# Shaping a minibinder against a Pleurotus ABM domain protein

A methionine on one of the target's helices lies in the middle of this binding site, with isoleucine and leucine side chains nearby and a stretch of strand alongside. The target is an ABM domain-containing protein from the fungus Pleurotus, and the binder is a helical miniprotein of 72 residues.

Target sequence: MTVTEFAKFKVLPPFTCSSPEILEFLADVGKKQHAFSGYPLRFYQDVKSPDAVYLVSGWDTVEDHGKWSATDASRKVIERCMLEKLVAIEGLAHLEVEFPSLPGEWKGIAHVVVEKEGNPVADVNVEESFKNATHQIYVARDQTSPCGEVFQLAVLKDDVTGLEGKWDGVANFLAVN

Starting binder: MKKEKFKELLEEFEEIIKRNKGKTNPQRFFNVYIRLLNLVMNVEFDEDDREEILSIVRYIISVLYKIFEESK

Backbone model:
Amino acid sequence: MTVTEFAKFKVLPPFTCSSPEILEFLADVGKKQHAFSGYPLRFYQDVKSPDAVYLVSGWDTVEDHGKWSATDASRKVIERCMLEKLVAIEGLAHLEVEFPSLPGEWKGIAHVVVEKEGNPVADVNVEESFKNATHQIYVARDQTSPCGEVFQLAVLKDDVTGLEGKWDGVANFLAVN
Amino acid sequence: MKKEKFKELLEEFEEIIKRNKGKTNPQRFFNVYIRLLNLVMNVEFDEDDREEILSIVRYIISVLYKIFEESK
């Protein structure tokens, strides 16, 4: 069973998501990680926090992601990011969702943590949030959460506009190639 | 962040690694890995310190991966 990697980066000043340095870096990560994992990477820019970028991709197992972190390719990516002060990693989740089940060409994504250690922590009105948008909903445990988080993930066919509600993040596809 | 403060935080980080040694699972590995990357991304360093900082980062990543392998 595959897992879905869901990571959050913060683009560091003076760069923005439009900066050539950032787009080139994300494309390079996408190429190198895809070559190792066998799964493409998709990036999304947060609607409210324009310096936040989400990464969505797949791994056959969480252990394979751990093996990636020890490769020369991943080390060079980290060293480049460090030396050029490009991004910081703010979050990393491994969702119990088959990555190939996600619609790969869809433009919008939203997420919210709905449980921590078995306790409900959020309740988002799905019908109110989407307002006739074509979407798919996934509810998945994060296999690597230190506090037993369960995510609700919405993938939307089109760019998210005017979305209301208490989602933790709402983002639109960011083209890096 | 100044170099002296960075070295203090590395000592704290080594204690975190020590506490997680011999304990299972990817959760611990990725929690420590993310904290390390955030620490390194916020270090202010001169070009003269570049190779020392890279050497430290490479060492820590290899120690983390070894701990991860031993915890499986």
């Amino acid at each position: 069973m595959t897992v879905t990697e869901f990571a959050k980066f913060k683009v560091l000043p003076p760069f923005t998501c439009s900066s050539p340095e950032i787009l080139e870096f994300l494309a390079d990560v996408g190429k190198k990680q895809h070559a190792f994992s066998g799964y493409p990477l998709r990036f999304y820019q947060d609607v409210k926090s324009p310096d936040a970028v989400y990464l969505v991709s797949g791994w056959d197992t969480v252990e394979d992601h751990g093996k990636w972190s020890a490769t020369d390719a991943s080390r060079k990516v980290i060293e480049r990011c460090m030396l050029e002060k490009l991004v910081a990693i703010e979050g990393l989740a491994h969702l119990e969702v088959e990555f190939p089940s996600l619609p790969g060409e869809w433009k919008g994504i939203a997420h919210v943590v709905v449980e921590k250690e078995g306790n409900p922590v959020a309740d988002v009105n799905v019908e109110e949030s989407f307002k006739n948008a074509t979407h798919q909903i996934y509810v998945a445990r994060d296999q690597t959460s230190p506090c037993g988080e369960v995510f609700q993930l919405a993938v939307l066919k089109d760019d998210v506009t005017g979305l209301e509600g208490k989602w933790d993040g709402v983002a639109n596809f960011l083209a890096v190639n | 962040m100044k170099k002296e403060k960075f070295k203090e935080l590395l000592e704290e980080f080594e204690e975190i690694i020590k506490r997680n040694k011999g304990k299972t699972n990817p959760q611990r590995f990725f929690n420590v890995y993310i904290r390390l990357l955030n620490l390194v991304m916020n270090v202010e360093f001169d070009e003269d310190d570049r190779e020392e900082i890279l050497s430290i980062v490479r060492y820590i990543i290899s120690v983390l991966y070894k701990i991860f392998e031993e915890s499986k």

All structures and binding changes here come from a computer model's assessment of predicted interfaces, and none is measured.

The binder meets the target with its second and third helices and adjoining loops. Each round is compared with the parent sequence, meaning the best design up to that point.

## Round 1: Phe30→Leu

With Phe30→Leu in the binder's second helix, predicted binding is reduced. The phenylalanine nestles among the target's Val62, His65, Leu92 and His94, bridging a helix and a strand. The model cannot place the leucine variant reliably, so its contacts are unknown. A smaller side chain without a flat ring may fill this space poorly.

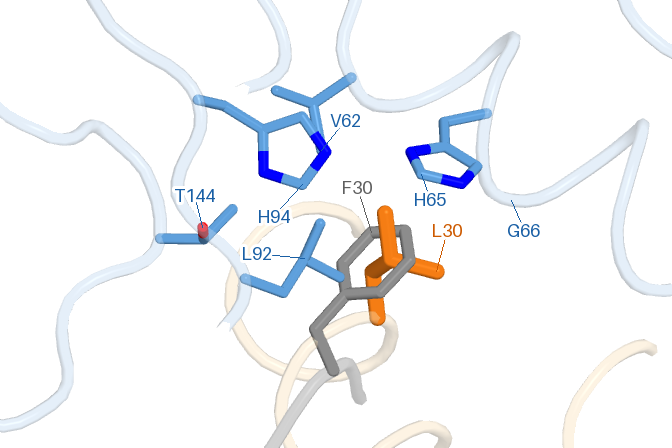
Phe30→Leu near the target's Val62, His65, Leu92 and His94, with the old side chain in gray, the new one in orange and target residues in blue. Throughout, dashed lines are the polar contacts of just the one model drawn; some don't hold up in repeat predictions, and the text doesn't count them.

## Round 2: Phe30→Leu and Tyr65→Leu

Pairing Phe30→Leu with Tyr65→Leu decreases predicted affinity. The binder's Tyr65, in the third helix, ordinarily lies across the target's Gly66, Lys67 and Ala70, but this variant has no dependable modelled position. Leu30 is unfavorable by itself, so the result says little about position 65.

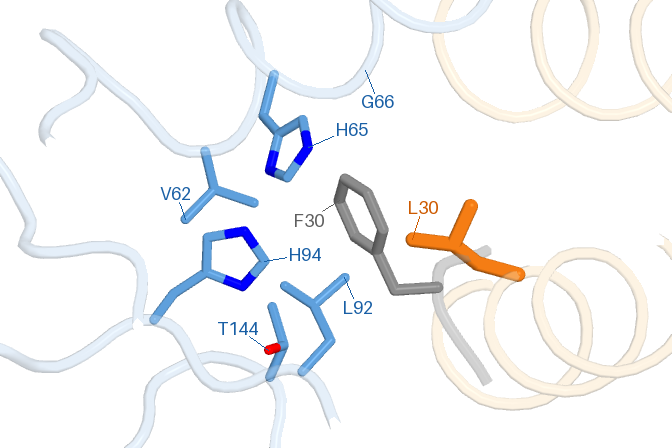
Phe30→Leu, with the variant overlaid on the earlier design's pose, near the target's Val62, His65, Leu92 and His94.

## Round 3: Tyr65→Ser

Tyr65→Ser leaves predicted binding essentially unchanged. The short serine still reaches the target's Ala70 but gives up Gly66 and Lys67, suggesting that the ring's wider coverage contributes little here.

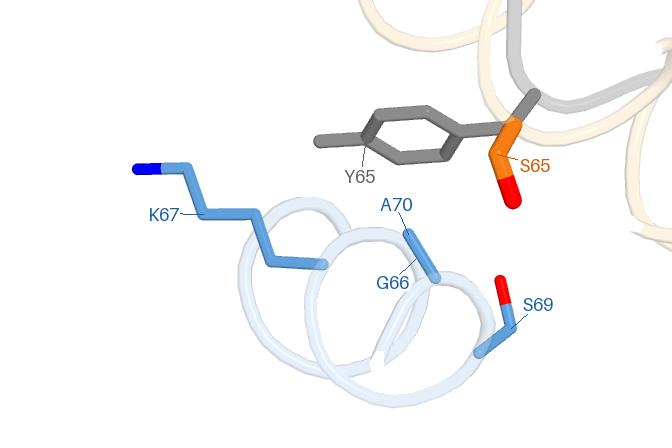
Tyr65→Ser beside the target's Gly66, Lys67, Ser69 and Ala70.

## Round 4: Tyr65→Phe

After Tyr65→Phe, predicted affinity stays about level. Phenylalanine keeps the ring and drops the hydroxyl, and like serine it contacts only the target's Ala70. Neither feature of tyrosine seems essential in this parent sequence, which remains the starting design.

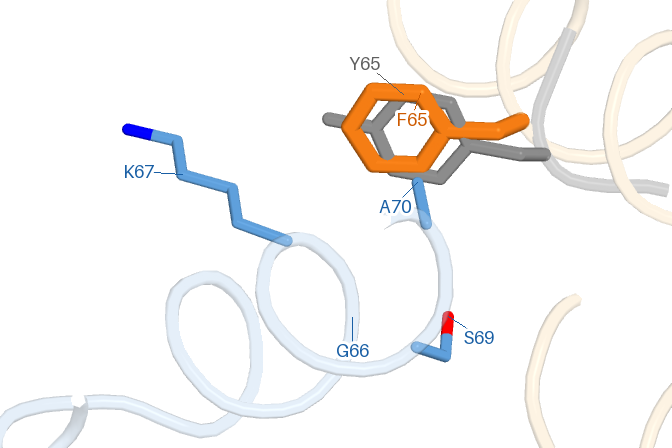
Tyr65→Phe beside the target's Gly66, Lys67, Ser69 and Ala70.

## Round 5: Phe45→Leu

Phe45→Leu, in the loop between the binder's second and third helices, makes no appreciable difference to predicted binding. Both side chains rest against the target's Leu83, so either kind of hydrophobic group appears to serve. Elsewhere, the binder's Lys72 comes near the target's similarly charged Lys67, with no evident net cost.

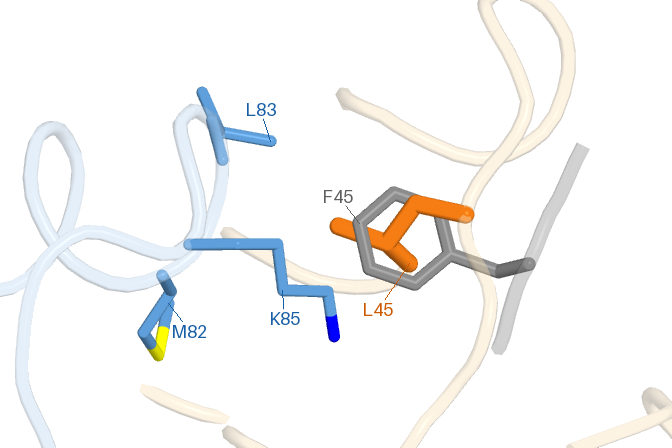
Phe45→Leu near the target's Met82, Leu83 and Lys85.

## Round 6: Ile61→Met

With Ile61→Met in the third helix, predicted binding is improved. Isoleucine only grazes the target's Ser69, Arg75 and Ile78, whereas methionine settles against Ile78. Its longer, unbranched chain probably reaches a hydrophobic surface that isoleucine falls just short of. Met61 joins the parent sequence.

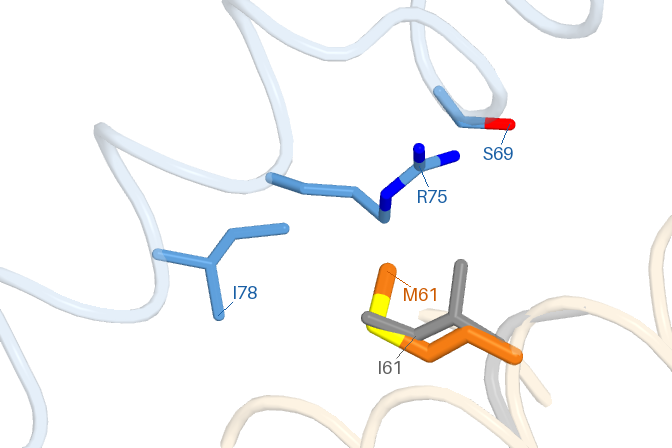
Ile61→Met near the target's Ser69, Arg75 and Ile78.

## Round 7: Phe29→Met

Phe29→Met makes the design less likely to bind, by the model. The ring in the second helix lies against the target's Gly66, and methionine keeps no consistent contact. Glycine leaves the helix backbone exposed, which may suit a flat ring.

Neighboring binder residues also shift. Pro26 leaves the target's Val62, and Gln27 loses its packing and hydrogen bond with Ser145. New contacts from Asn31 to Thr144 and from Asn38 to Ile89 apparently do not compensate.

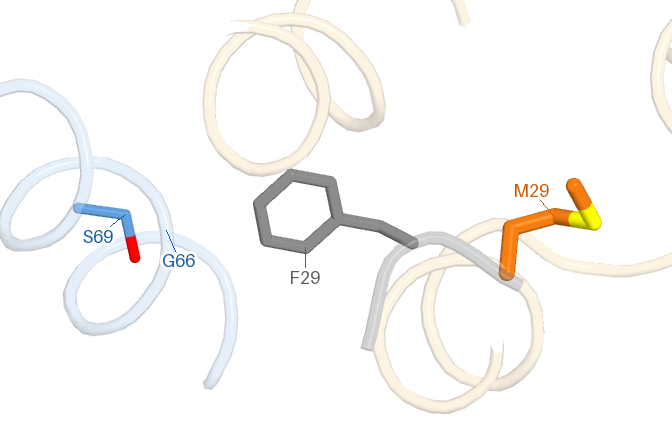
Phe29→Met beside the target's Gly66 and Ser69.

## Round 8: Lys72→Gln

Predicted affinity holds steady with Lys72→Gln at the binder's C-terminus. Lysine only brushes the target's Glu63 in this parent sequence, while neutral glutamine lies against it. Trading a positive charge for closer contact seems to matter little at this edge.

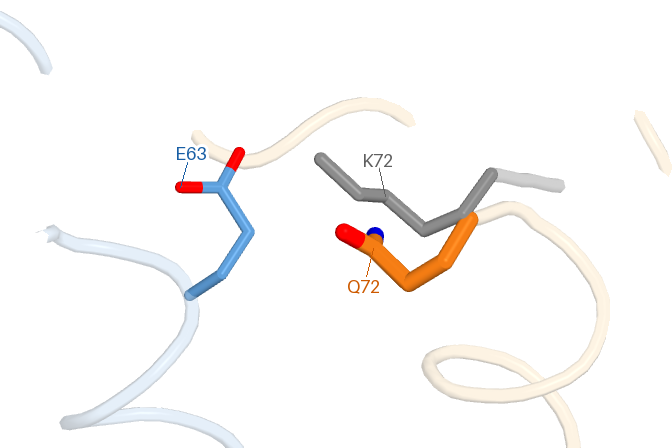
Lys72→Gln beside the target's Glu63.

## Round 9: Arg50→Phe

When Arg50→Phe is made in the third helix, the modelled interface deteriorates. Both residues touch the target's Leu83, so the contacts do not explain the loss. One possibility is that arginine's flexible chain can cover the leucine while presenting its charge to water, which a rigid ring cannot do.

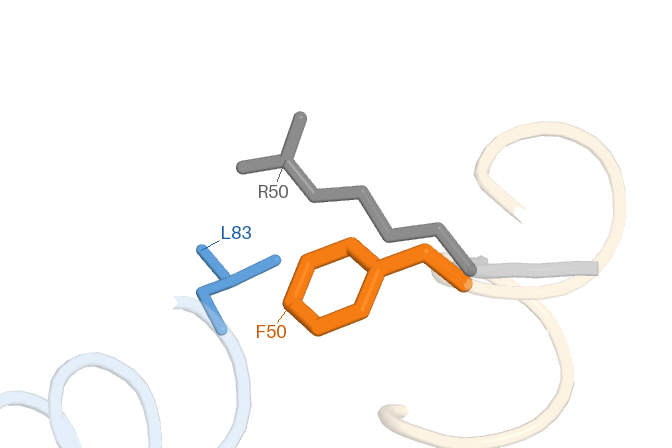
Arg50→Phe beside the target's Leu83.

## Round 10: Leu37→Phe

Leu37→Phe, in the second helix, increases predicted affinity. Leucine touches the target's Ile78 and Ile89. Phenylalanine keeps both and extends to Cys81, Met82 and Ala88, apparently filling more of the hydrophobic hollow between helix and strand.

Nearby, the binder's Val40 gains a backbone hydrogen bond to the target's Lys85, and Met41 gains contact with Leu12 and Met82. The parent sequence now carries Phe37 and Met61.

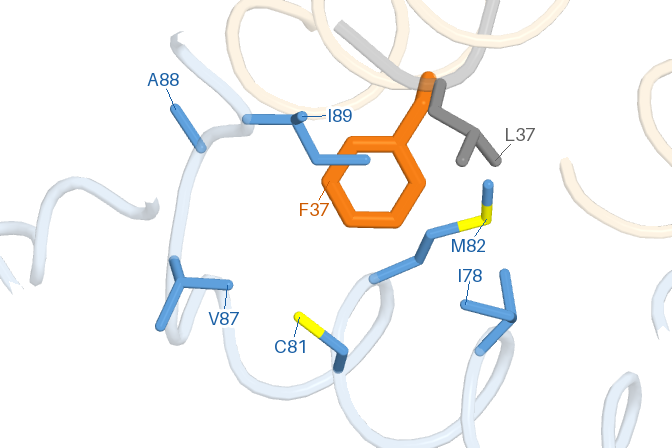
Leu37→Phe among the target's Ile78, Cys81, Met82, Val87, Ala88 and Ile89.

## Round 11: Val40→Phe

With Val40→Phe, a turn further along the helix, predicted binding is about the same. The ring keeps valine's contact with the target's Met82 but finds no new partner. The backbone hydrogen bond to Lys85 disappears, as does the contact between the binder's Pro26 and the target's Val62. The extra bulk brings no net benefit.

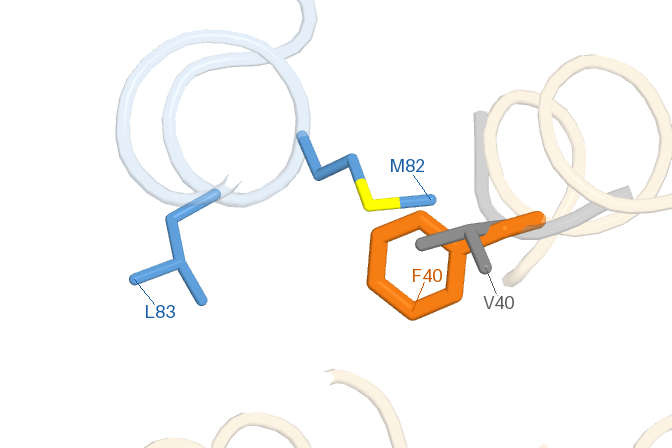
Val40→Phe near the target's Met82 and Leu83.

## Round 12: Arg58→Tyr

Arg58→Tyr leaves the design about as likely to bind, by the model. Arginine, in the third helix, forms a salt bridge with the target's Glu79, while tyrosine has no lasting partner. The bridge may be worth little because both charges are also well served by water.

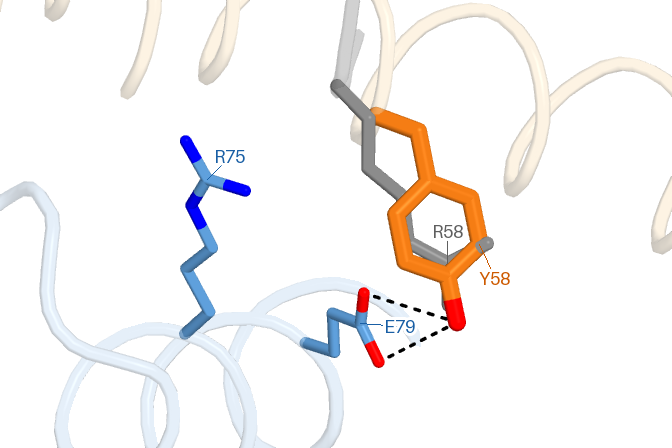
Arg58→Tyr near the target's Arg75 and Glu79.

## Round 13: Phe30→Tyr

Under Phe30→Tyr, predicted affinity decreases. Tyrosine retains the contacts with the target's Val62, His65, Leu92 and His94, adds Thr144, and hydrogen bonds to the backbone of Val62 and Gly66. Meanwhile, the binder's Phe29 loses contact with the target's Ser69.

The new bonds may not repay the cost of crowding a hydroxyl into this space and stripping it of water. Together with the leucine result, this suggests a pocket closely matched to phenylalanine.

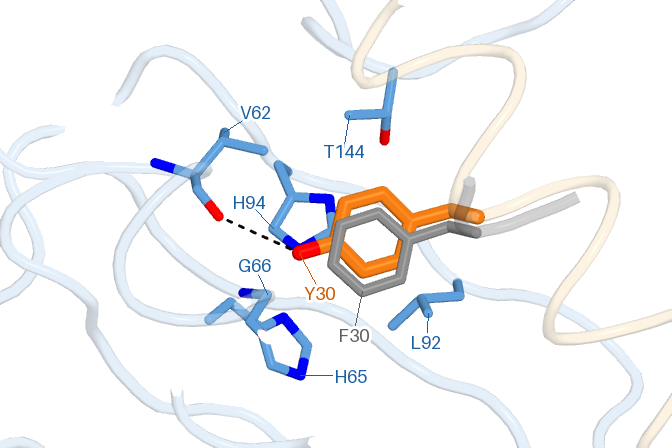
Phe30→Tyr among the target's Val62, His65, Gly66, Leu92, His94 and Thr144.

## Round 14: Asn38→Met and Leu54→Gln

With Asn38→Met and Leu54→Gln together, predicted binding is sharply reduced. Asn38, in the second helix, hydrogen bonds to the backbone of the target's Ile89. Methionine lies against Ile89 and Glu90 but cannot replace that bond. In the third helix, Gln54 keeps leucine's contact with the target's Leu83, now offering a polar group to a nonpolar surface.

Elsewhere, the binder's Phe29, Ile34 and Phe37 lose the target's Ser69, Ile89 and Cys81, respectively. Its Phe45 gains Leu83, and its Arg58 approaches the target's positively charged Arg75. Either substitution, or both, could be responsible.

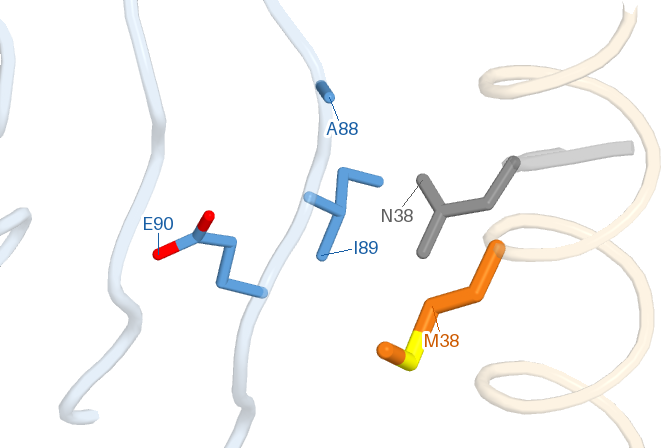
Asn38→Met beside the target's Ala88, Ile89 and Glu90.

## Round 15: Arg58→Ile

Arg58→Ile has little effect on predicted affinity. The salt bridge to the target's Glu79 is lost again, and isoleucine makes no stable contact. The binder's Pro26 also leaves the target's Val62, and Gln27 leaves Ser145 and Pro146. As with tyrosine, the bridge appears dispensable.

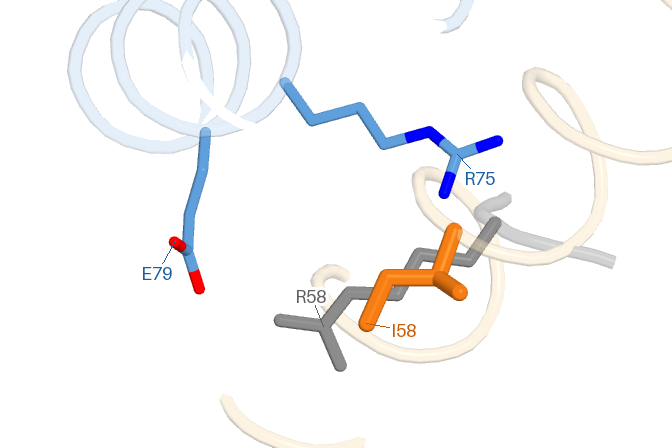
Arg58→Ile near the target's Arg75 and Glu79.

## Round 16: Phe37→Met and Val40→Asp

Combining Phe37→Met with Val40→Asp makes the modelled interface deteriorate greatly. Met37 reaches only the target's Ile78 and Ile89, as leucine did. Asp40 scarcely meets Met82 or Lys85 and lacks valine's backbone hydrogen bond. The binder's Met41 and Phe45 also lose Lys85, and Gln27 loses Pro146, although Phe30 gains Thr144.

An underfilled hollow and a charge beside the target's Met82 are both plausible causes, and this round cannot separate them.

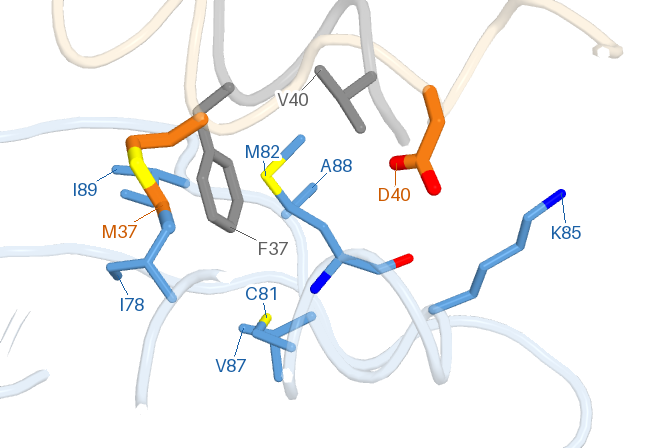
Phe37→Met and Val40→Asp near the target's Ile78, Cys81, Met82, Lys85 and Ile89.

## Round 17: Met41→Val and Phe68→Trp

With Met41→Val and Phe68→Trp, predicted binding is greatly improved. At the end of the second helix, valine keeps methionine's contacts with the target's Leu12 and Met82 and the backbone hydrogen bond to Lys85, but no longer packs against that lysine. In the third helix, Trp68 only skims the target's Gly66, as phenylalanine did.

The binder's Phe37 now reaches the target's Val87, Phe45 moves from Lys85 to Leu83, and Tyr65 hydrogen bonds to the backbone of Ser69, while Val57 leaves Met82. The binder may be seating itself better, but the local contacts do not explain so large a gain, and neither substitution can be credited alone. Both are kept.

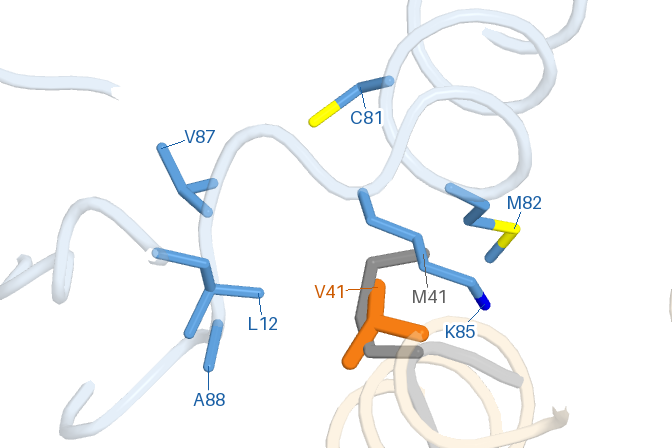
Met41→Val near the target's Leu12, Cys81, Met82, Lys85 and Val87.

## The resulting design

The best design overall carries Leu37→Phe, Met41→Val, Ile61→Met and Phe68→Trp. Its predicted binding is far better than that of the starting design, and the model is confident in its interface.

Final binder: MKKEKFKELLEEFEEIIKRNKGKTNPQRFFNVYIRLFNLVVNVEFDEDDREEILSIVRYIMSVLYKIWEESK

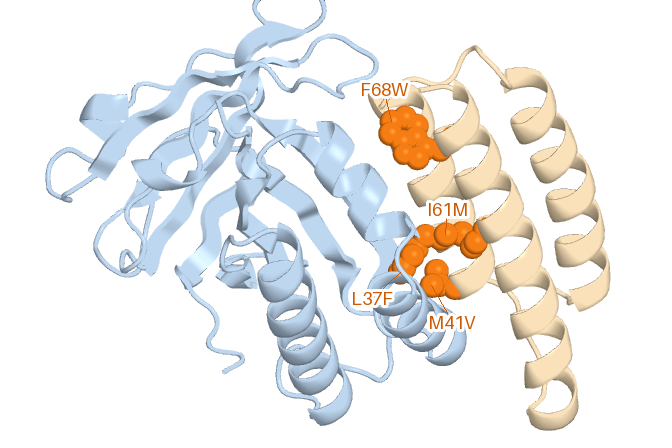
The whole final complex, with the target in pale blue, the binder in pale orange and side chains that differ from the start as orange spheres.

## What this target wants from a binder

The predictions favor phenylalanine at binder positions 30 and 37. The first fits among the target's Val62, His65, Leu92 and His94, and the second fills the hollow lined by Ile78, Cys81, Met82, Val87, Ala88 and Ile89. They also favor phenylalanine over methionine at binder position 29, and methionine over isoleucine at 61, although Met61's contact with the target's Ile78 is not prominent in the final model. Val41 and Trp68 are supported only as a pair.

Around this core, the favored design keeps hydrophobic side chains at binder positions 34, 40, 41, 45 and 54, covering the target's Leu12, Met82, Leu83, Ile89 and Leu92. The binder's Asn38 hydrogen bonds to the backbone of the target's Ile89, and its own backbone around positions 40 to 43 bonds to Lys85. Binder positions 58, 65 and 72 tolerated the single substitutions tried, so their polar contacts appear optional.

The predictions argue against leucine or tyrosine at binder position 30 and phenylalanine at 50. They also disfavor Met38 with Gln54 and Met37 with Asp40, which were judged only as pairs. Overall, the model favors close-fitting nonpolar side chains between the target's helices and strands, and extra bulk or hydrogen bonds alone do not ensure a gain.